# Minibinder mutations against a Nocardia CprB domain

The binder covered a largely helical surface of the CprB tetracyclin repressor-like C-terminal domain-containing protein from Nocardia. Aliphatic and aromatic side chains filled much of this surface, with charged residues around its edges.

Target sequence: MPALEACIGITYVVADLSMNDAMVGAMLKLTHQIGDYRGAQGDNIAKVWGETYRLLAERAIAQGDLDSELDADVVGILLQQLTAGVHIVAVGTETMDQMATRMERAWYFLLPSLVPPEKLSYFREFAARRLRRYVVT

Starting binder, 82 residues: SRELLFALLRMLLPLTEAAKEAFAADPDSEAARFFRRRFGKLGSPSGVVRDIVRRFVDDDDDFDDDDDEVEEDIDEFLAALR

Computed backbone of the complex, before any changes:
């Protein structure tokens, strides 16, 4: 599996687990209630999740699926911000059932800035198809 | 895929460890009581993560490998994350 496809896939998996897995939901709620992500535990989560995205971005650049001009550190932080932001908004507006769809919309907007132009249609179609695995109709 | 599995484990393990510490600081919330029951049954952060991943893998066609191969990958990846 290409690293960029894994990157897109993991953002959907996190959204799906956040919404549909009672233990993941409890853990996210518990870490949020004790301190925001600026506490020691919250900082470690944001750092490790951002590092996971950074590693995938480095591989995707090497595979030619992300523009070689991109900084993998910046992409990793961007994707962690997106993941955290989608969750925060969903909790605050009681729209957890829209997280995966909103994640796909975010990929639609971001992909033109991330991938070589000749690969844009492929990755937009991939992100749309992959969404269907994680959204209950 | 092994890459998706490793990314998932790399993300869930620190979340579980952070939840364990957050539980110790505020053990009386509804989320804390639920976490305590499940954590007590599963015994460790690694046990919690394995249980979550097993449920997810059973529902996802990307992990259409046999259960023994997935379990070996989980063991390998959890060891690498320690």
């Amino acid at each position: 599996m290409p690293a960029l496809e894994a990157c897109i896939g993991i953002t959907y998996v996190v959204a799906d687990l956040s919404m549909n897995d009672a233990m993941v939901g409890a853990m996210l709620k518990l870490t949020h209630q004790i301190g925001d992500y600026r506490g020691a535990q919250g900082d470690n989560i944001a750092k490790v999740w951002g590092e996971t995205y950074r590693l995938l971005a480095e591989r995707a650049i090497a595979q030619g699926d992300l523009d070689s001009e991109l900084d993998a550190d910046v992409v990793g932080i961007l994707l962690q911000q997106l993941t955290a932001g989608v969750h925060i908004v969903a909790v605050g507006t009681e729209t957890m059932d829209q997280m995966a769809t909103r994640m796909e919309r975010a990929w639609y907007f971001l992909l033109p800035s991330l991938v070589p132009p000749e690969k844009l249609s492929y990755f937009r179609e991939f992100a749309a198809r992959r969404l269907r695995r994680y959204v209950v109709t | 895929s092994r890459e998706l599995l490793f990314a998932l484990l790399r993300m869930l393990l620190p979340l579980t460890e952070a939840a364990k510490e957050a539980f110790a600081a505020d053990p009386d919330s509804e989320a804390a009581r639920f976490f305590r029951r499940r954590f007590g049954k599963l015994g460790s952060p690694s046990g919690v993560v394995r249980d979550i991943v097993r449920r997810f893998v059973d529902d996802d066609d990307d992990f259409d490998d046999d259960d023994d191969e997935v379990e070996e990958d989980i063991d390998e990846f959890l060891a690498a994350l320690r």

Binder helix 1 ran across target Ile10, Trp49 and Met27, helix 2 lay near target Met23 and Leu30, and helix 3 and the following acidic loop reached toward target Tyr134. Every structure and binding outcome here was computed, not measured. Each variant mutated the baseline, the best binder up to that point, and was compared with it.

## 1. A19Q

With A19Q, predicted affinity fell sharply. Ala19, in binder helix 1, had rested against target Met27, and the variant could not be placed reliably. A longer, polar side chain probably fitted poorly in this close, nonpolar contact.

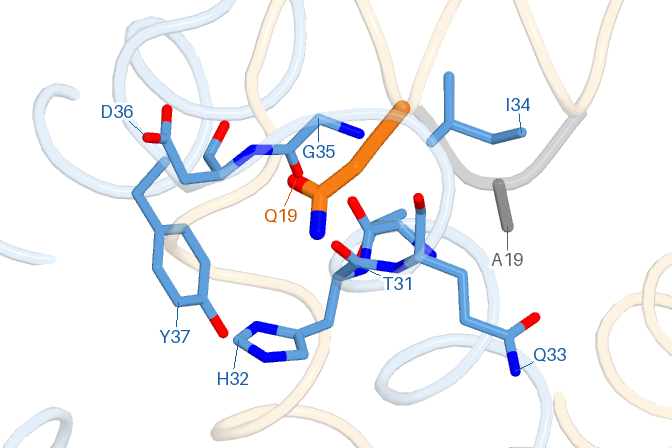
A19Q overlaid on the baseline pose near target Thr31, Ile34 and Tyr37, with the old side chain gray, the new one orange and target residues blue. These views use one predicted model apiece and draw its polar contacts as dashes; the text counts only contacts that most of the models share.

## 2. M11D

The computed effect of M11D on binding was strongly unfavorable. Binder Met11 had nestled among target Ile10, Trp49, Thr52 and Tyr53, with a backbone hydrogen bond to Trp49. No dependable pose emerged with aspartate, which presumably left this hydrophobic site underfilled and brought an unpaired charge into it.

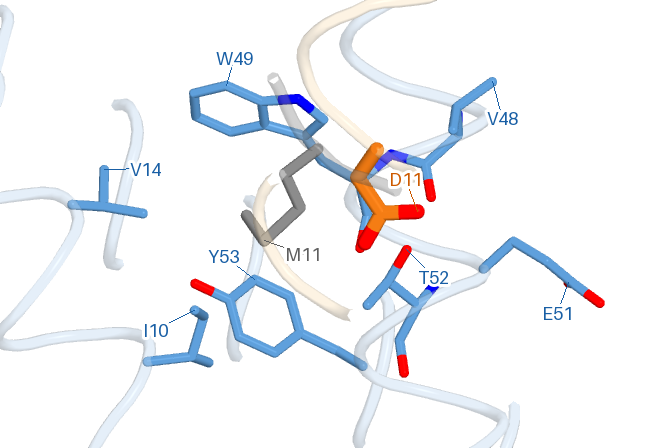
M11D overlaid on the baseline pose, with target Ile10, Trp49, Thr52 and Tyr53.

## 3. S29K and A32G

Upon S29K and A32G, the complex was predicted to form far less readily. Binder loop residue Ser29 had only grazed target Leu30 and Gln33, and Ala32 in helix 2 had grazed Leu30. Such faint contacts did not explain why the pose became uncertain, though glycine may have loosened the helix.

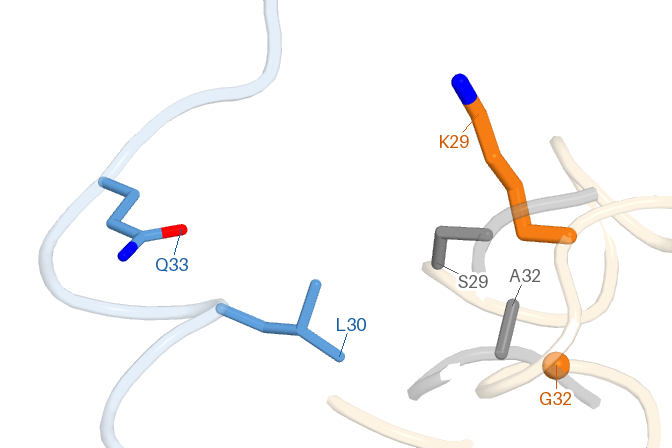
S29K and A32G beside target Leu30 and Gln33.

## 4. S1P and R38M

The variant with S1P and R38M was predicted to bind far worse than the baseline. The binder's terminal Ser1 had touched target Met1, while Arg38 in helix 2 had leaned on target Met23. The variant had no trustworthy pose, and the two mutations' effects could not be separated.

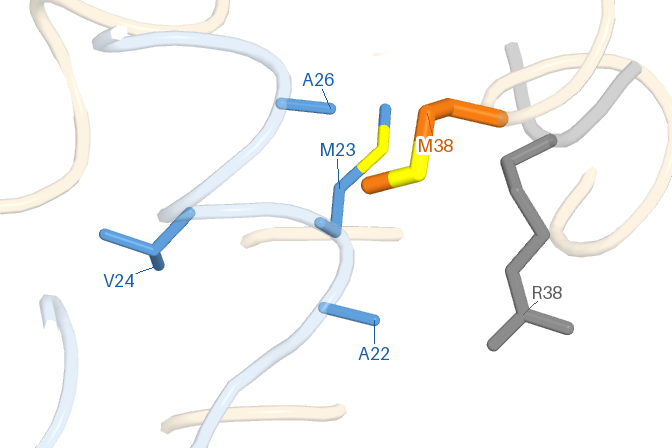
R38M overlaid on the baseline pose, with target Ala22, Met23 and Ala26.

## 5. P14A and F34M

In a word, the prediction for P14A with F34M was worse. Binder Ala14 kept proline's contact with target Val48, and Met34 kept phenylalanine's with target Ala22 and Met23. A flexible methionine may have covered that patch less well than a ring, but neither mutation was isolated.

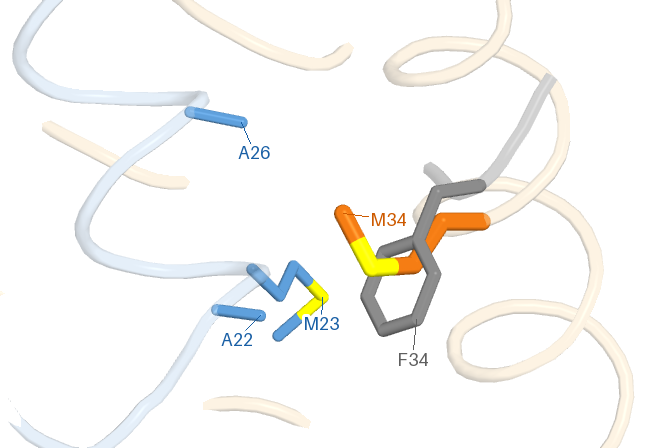
F34M with target Ala22, Met23 and Ala26.

## 6. A32Q

A32Q lowered the expected affinity greatly. Binder Ala32 had just brushed target Leu30, and glutamine made no lasting contact. Neighboring binder Ala31 also came away from target Ala26 and Lys29, suggesting that helix 2 had shifted. Alanine may have mattered here for how the helix sat.

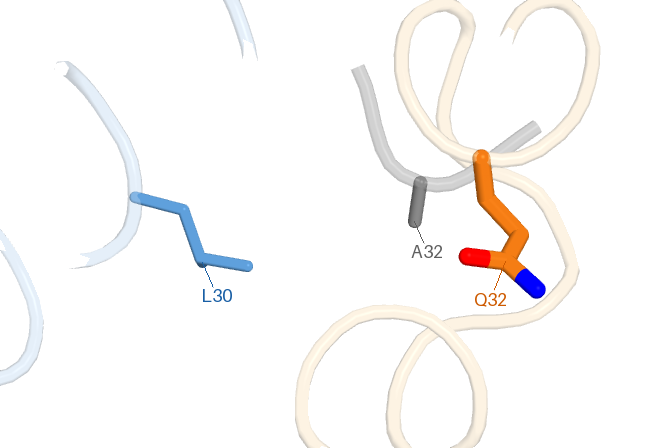
A32Q near target Leu30.

## 7. L4H and L15I

The modelled effect of L4H with L15I was very unfavorable. In binder helix 1, Leu4 had lain against target Gly9 and Ile10, and Leu15 against target Met27, Leu28 and Trp49. The variant found no convincing pose. Histidine's polarity or isoleucine's branching near the backbone could each have spoiled a hydrophobic fit.

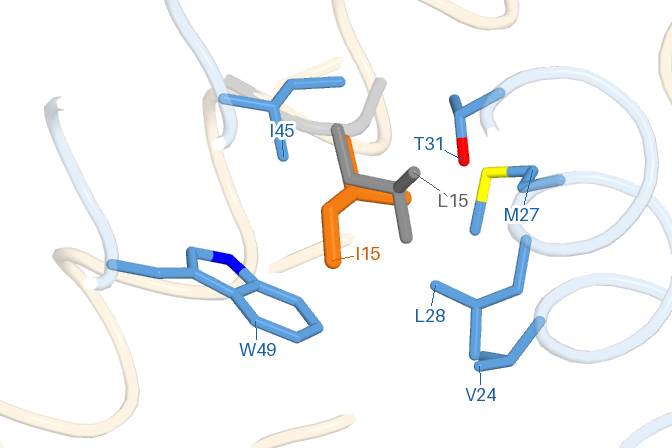
L15I among target Met27, Leu28, Ile45 and Trp49.

## 8. A19F

Upon A19F, the modelled complex formed much less readily. Binder Phe19 kept the contact with target Met27 and added Leu30, but binder Ala18, Ala22 and Ala31 lost contacts with target Ile45, Leu30 and Ala26, respectively. Since both polar and hydrophobic replacements fared badly, the likely constraint at position 19 was space.

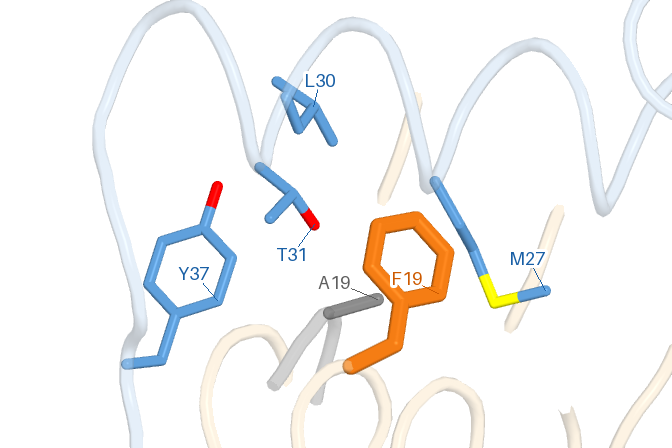
A19F with target Met27, Leu30 and Thr31.

## 9. A7I and P45A

The variant combining A7I and P45A was predicted to bind better, and it became the baseline. Binder Ala7 had touched target Ile10, whereas isoleucine reached both Ile10 and Leu56, plausibly filling spare hydrophobic space. Binder position 45 made no persistent target contact before or after, but alanine might have affected helix 3, so the gain belonged to the pair.

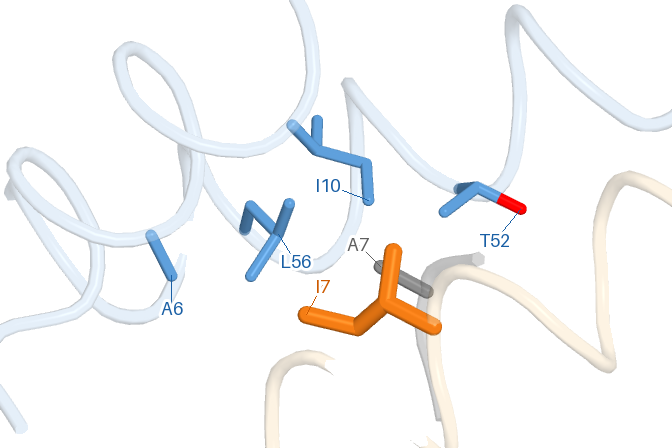
A7I with target Ala6, Ile10, Thr52 and Leu56.

## 10. I7L

The computed verdict on I7L was neutral, and the baseline kept isoleucine. Binder Leu7 contacted the same target residues, Ile10 and Leu56, although neighboring Leu8 lost its contact with Ile10. The site seemed to accept either branching pattern at this size.

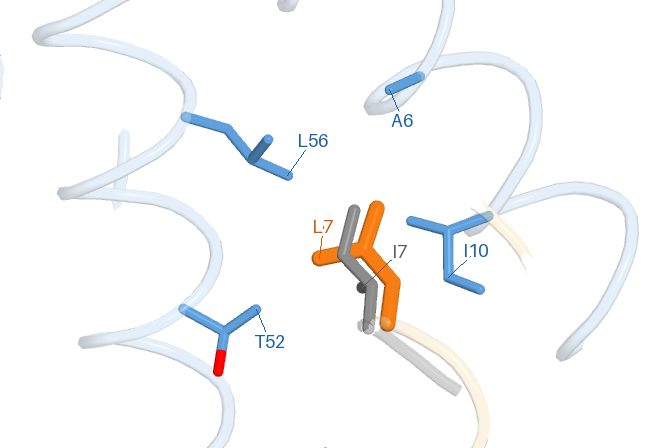
I7L with target Ile10, Thr52 and Leu56.

## 11. D60G

With D60G, predicted affinity stayed about the same, and the baseline stood. Binder loop residue Asp60 had hydrogen-bonded to target Tyr134, while glycine held no regular contact. Binder Leu4 and Asp62 moved against Tyr134 as Phe56 left it. The hydrogen bond appeared dispensable, perhaps because the loop could rearrange.

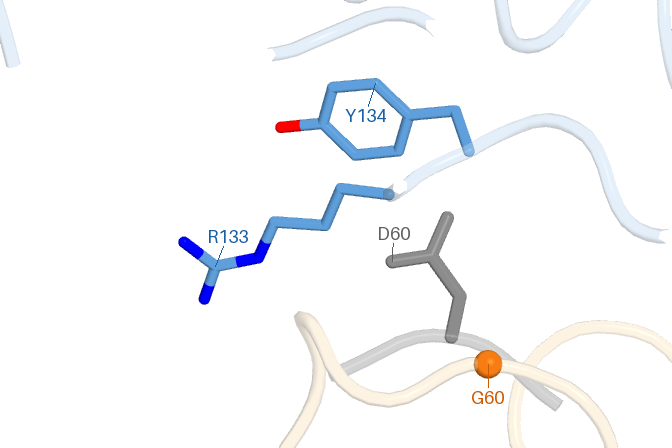
D60G near target Arg133 and Tyr134.

## 12. P14A and D60T

The predicted effect of P14A with D60T was favorable, and both entered the baseline. Binder Ala14 again kept the contact with target Val48, and binder Arg10 moved from target Thr52 to Val48. Thr60 gave up the hydrogen bond to target Tyr134 and only skimmed that region.

Replacing a mid-helix proline restores a backbone hydrogen-bond donor, which may have steadied helix 1. However, P14A had also been part of a poorer variant with F34M, and it was never tested alone.

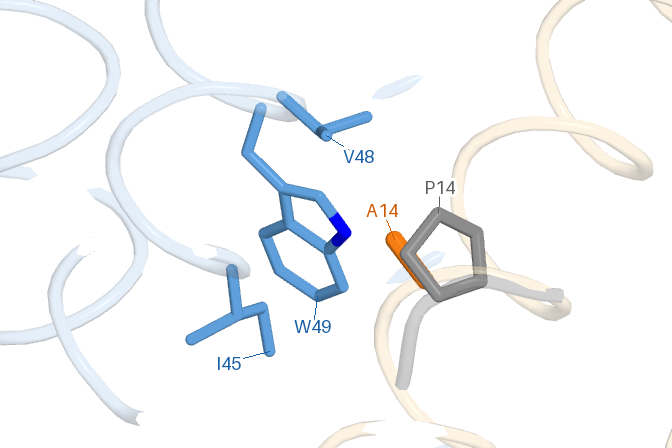
P14A with target Ile45, Val48 and Trp49.

## 13. D59R

Upon D59R, the complex was computed to form more readily, and this variant became the baseline. Asp59, at the end of binder helix 3, had scarcely reached target Val136. Arginine formed a salt bridge with target Asp16 and lay against Asn20. As a lone mutation it earned the credit, probably by putting a long, positive side chain within reach of an acidic partner.

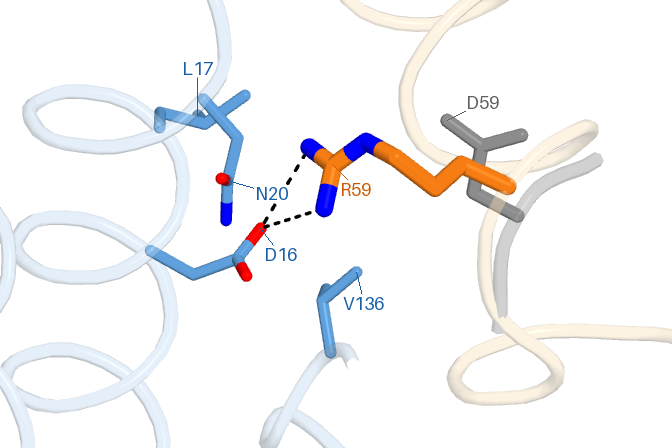
D59R with target Asp16, Leu17, Asn20 and Val136.

## 14. A18G and D26N

The variant with A18G and D26N was judged equivalent in predicted binding and was not kept. Binder Ala18 had sat against target Ile45, which glycine only brushed. Binder loop position 26 stayed at the fringe of target Leu30 and Ile34. Neither the methyl group nor the charge seemed essential, unless their effects cancelled.

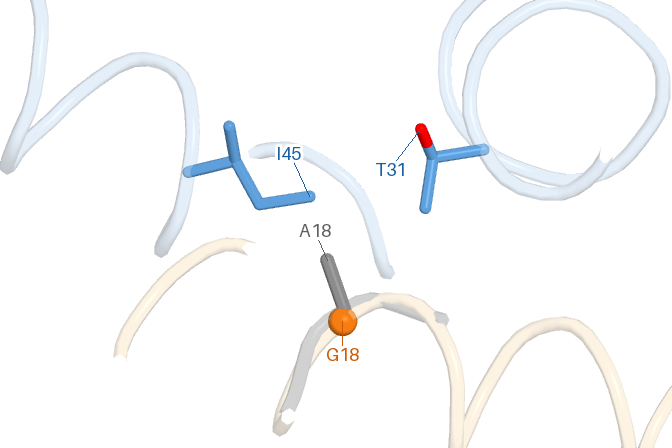
A18G near target Thr31 and Ile45.

## 15. L12W and T16I

In short, L12W with T16I was predicted to be far worse. Binder Leu12 had contacted target Leu17, and tryptophan added Val13, Val14 and Trp49. Binder Ile16 kept threonine's contact with target Met27. However, binder Ile7 lost target Ile10 and Leu56, and binder Leu8 lost Ile10. The added bulk may have levered that end of helix 1 away.

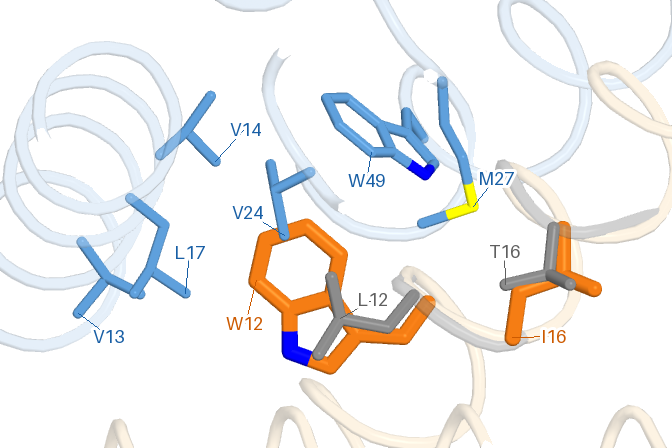
L12W and T16I with target Val13, Val14, Leu17, Met27 and Trp49.

## 16. L12F and A31F

With L12F and A31F, expected affinity decreased. Binder Phe12 reached target Val13 and Val24 as well as Leu17, while binder Phe31 exchanged target Ala26 for Lys29, Leu30 and Gln33. Binder Leu4, Leu8 and Ile52 each lost a contact. A ring at position 12 may again have displaced its neighbors, though Phe31 could have contributed.

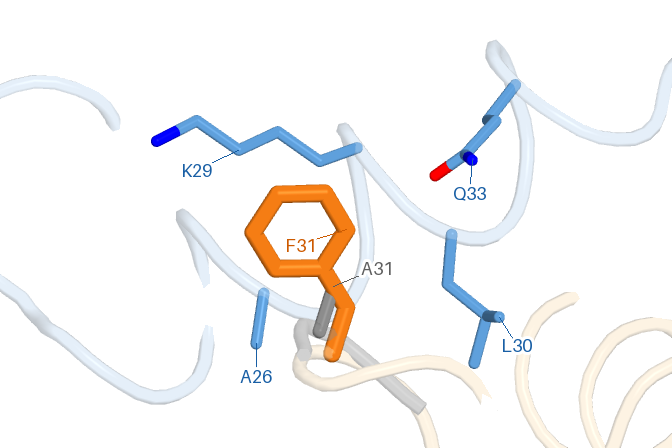
A31F with target Ala26, Lys29, Leu30 and Gln33.

## 17. L8A and F23L

The computed effect of L8A with F23L was negligible, so the baseline remained. Binder Leu8 had touched target Ile10, Val13 and Leu17, whereas alanine hardly reached the first two. Binder position 23 stayed marginal to target Leu30. New contacts from binder Leu4 to target Gly9 and binder Leu15 to target Thr31 may have offset the loss.

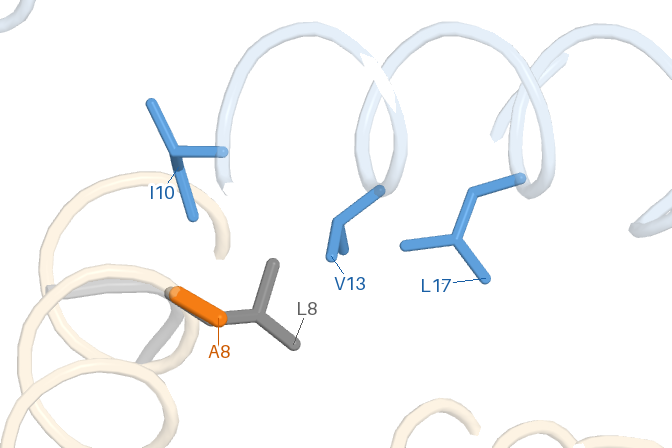
L8A with target Ile10, Val13 and Leu17.

## 18. A31H and R55S

Upon A31H and R55S, the complex was predicted to form about as readily, and neither was retained. Binder His31 kept target Ala26, added Lys29 and Leu30, and hydrogen-bonded to Gln33. In binder helix 3, Ser55 lost arginine's salt bridge to target Asp21. A gain may have balanced a loss, or both may have mattered little.

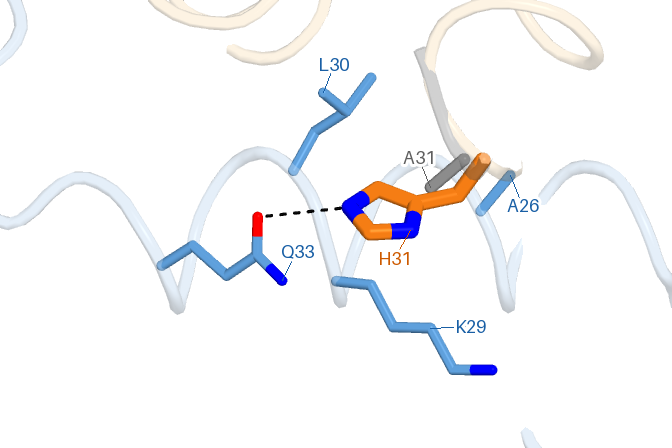
A31H with target Ala26, Lys29, Leu30 and Gln33.

## 19. T16V

The T16V variant matched the baseline in predicted binding and did not replace it. Binder Val16, similar in shape to threonine, still met target Met27, so the hydroxyl seemed unnecessary. This pointed toward tryptophan as the problem in L12W with T16I, although the larger isoleucine was never tried alone.

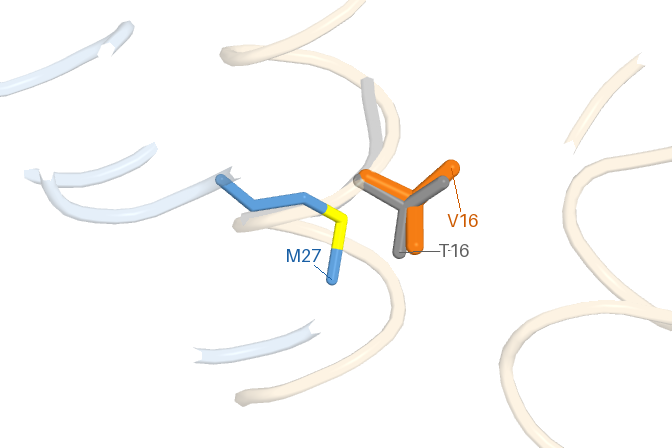
T16V beside target Met27.

## The best design and what the predictions favored

The best design came from variant 13 and carried A7I, P14A, P45A, D59R and D60T. It was predicted to bind far better than the starting binder, with a confidently modelled interface.

Final binder: SRELLFILLRMLLALTEAAKEAFAADPDSEAARFFRRRFGKLGSASGVVRDIVRRFVDRTDDFDDDDDEVEEDIDEFLAALR

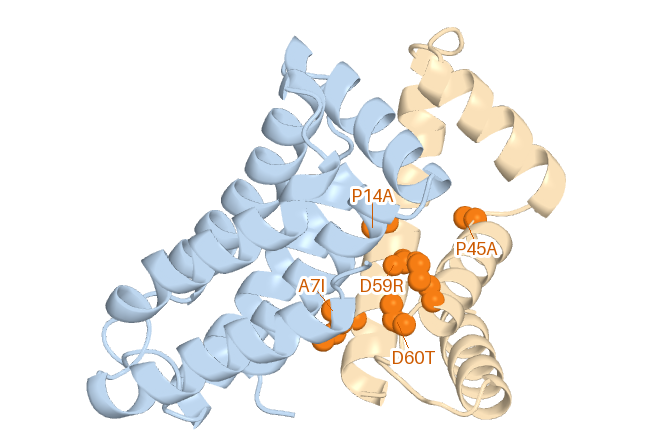
The final complex, with the target pale blue, the binder pale orange and side chains that differed from the start as orange spheres.

The predictions favored a close hydrophobic fit along binder helix 1: methionine at 11 against target Ile10 and Trp49, isoleucine or leucine at 7 against target Ile10 and Leu56, and a small alanine at 19 against target Met27. Leucines at 4, 12 and 15 and alanine at 14 belonged to the best design, though the evidence for each came from paired mutations. In helix 2, Ala32 was favored, while Phe34 and Phe35 covered target Met23.

At the rim, the predictions favored binder Arg59 opposite target Asp16. Binder Glu3 also paired with target Arg59, and binder Asp62 with target Arg130 and Arg133, but neither was varied. Binder positions 8, 16, 18, 23, 26, 31, 55 and 60 appeared more tolerant.

The predictions argued against aspartate at binder position 11, larger side chains at 19, glutamine at 32 and probably aromatic rings at 12. Extra contacts from a bulky residue were a poor guide when its neighbors lost theirs.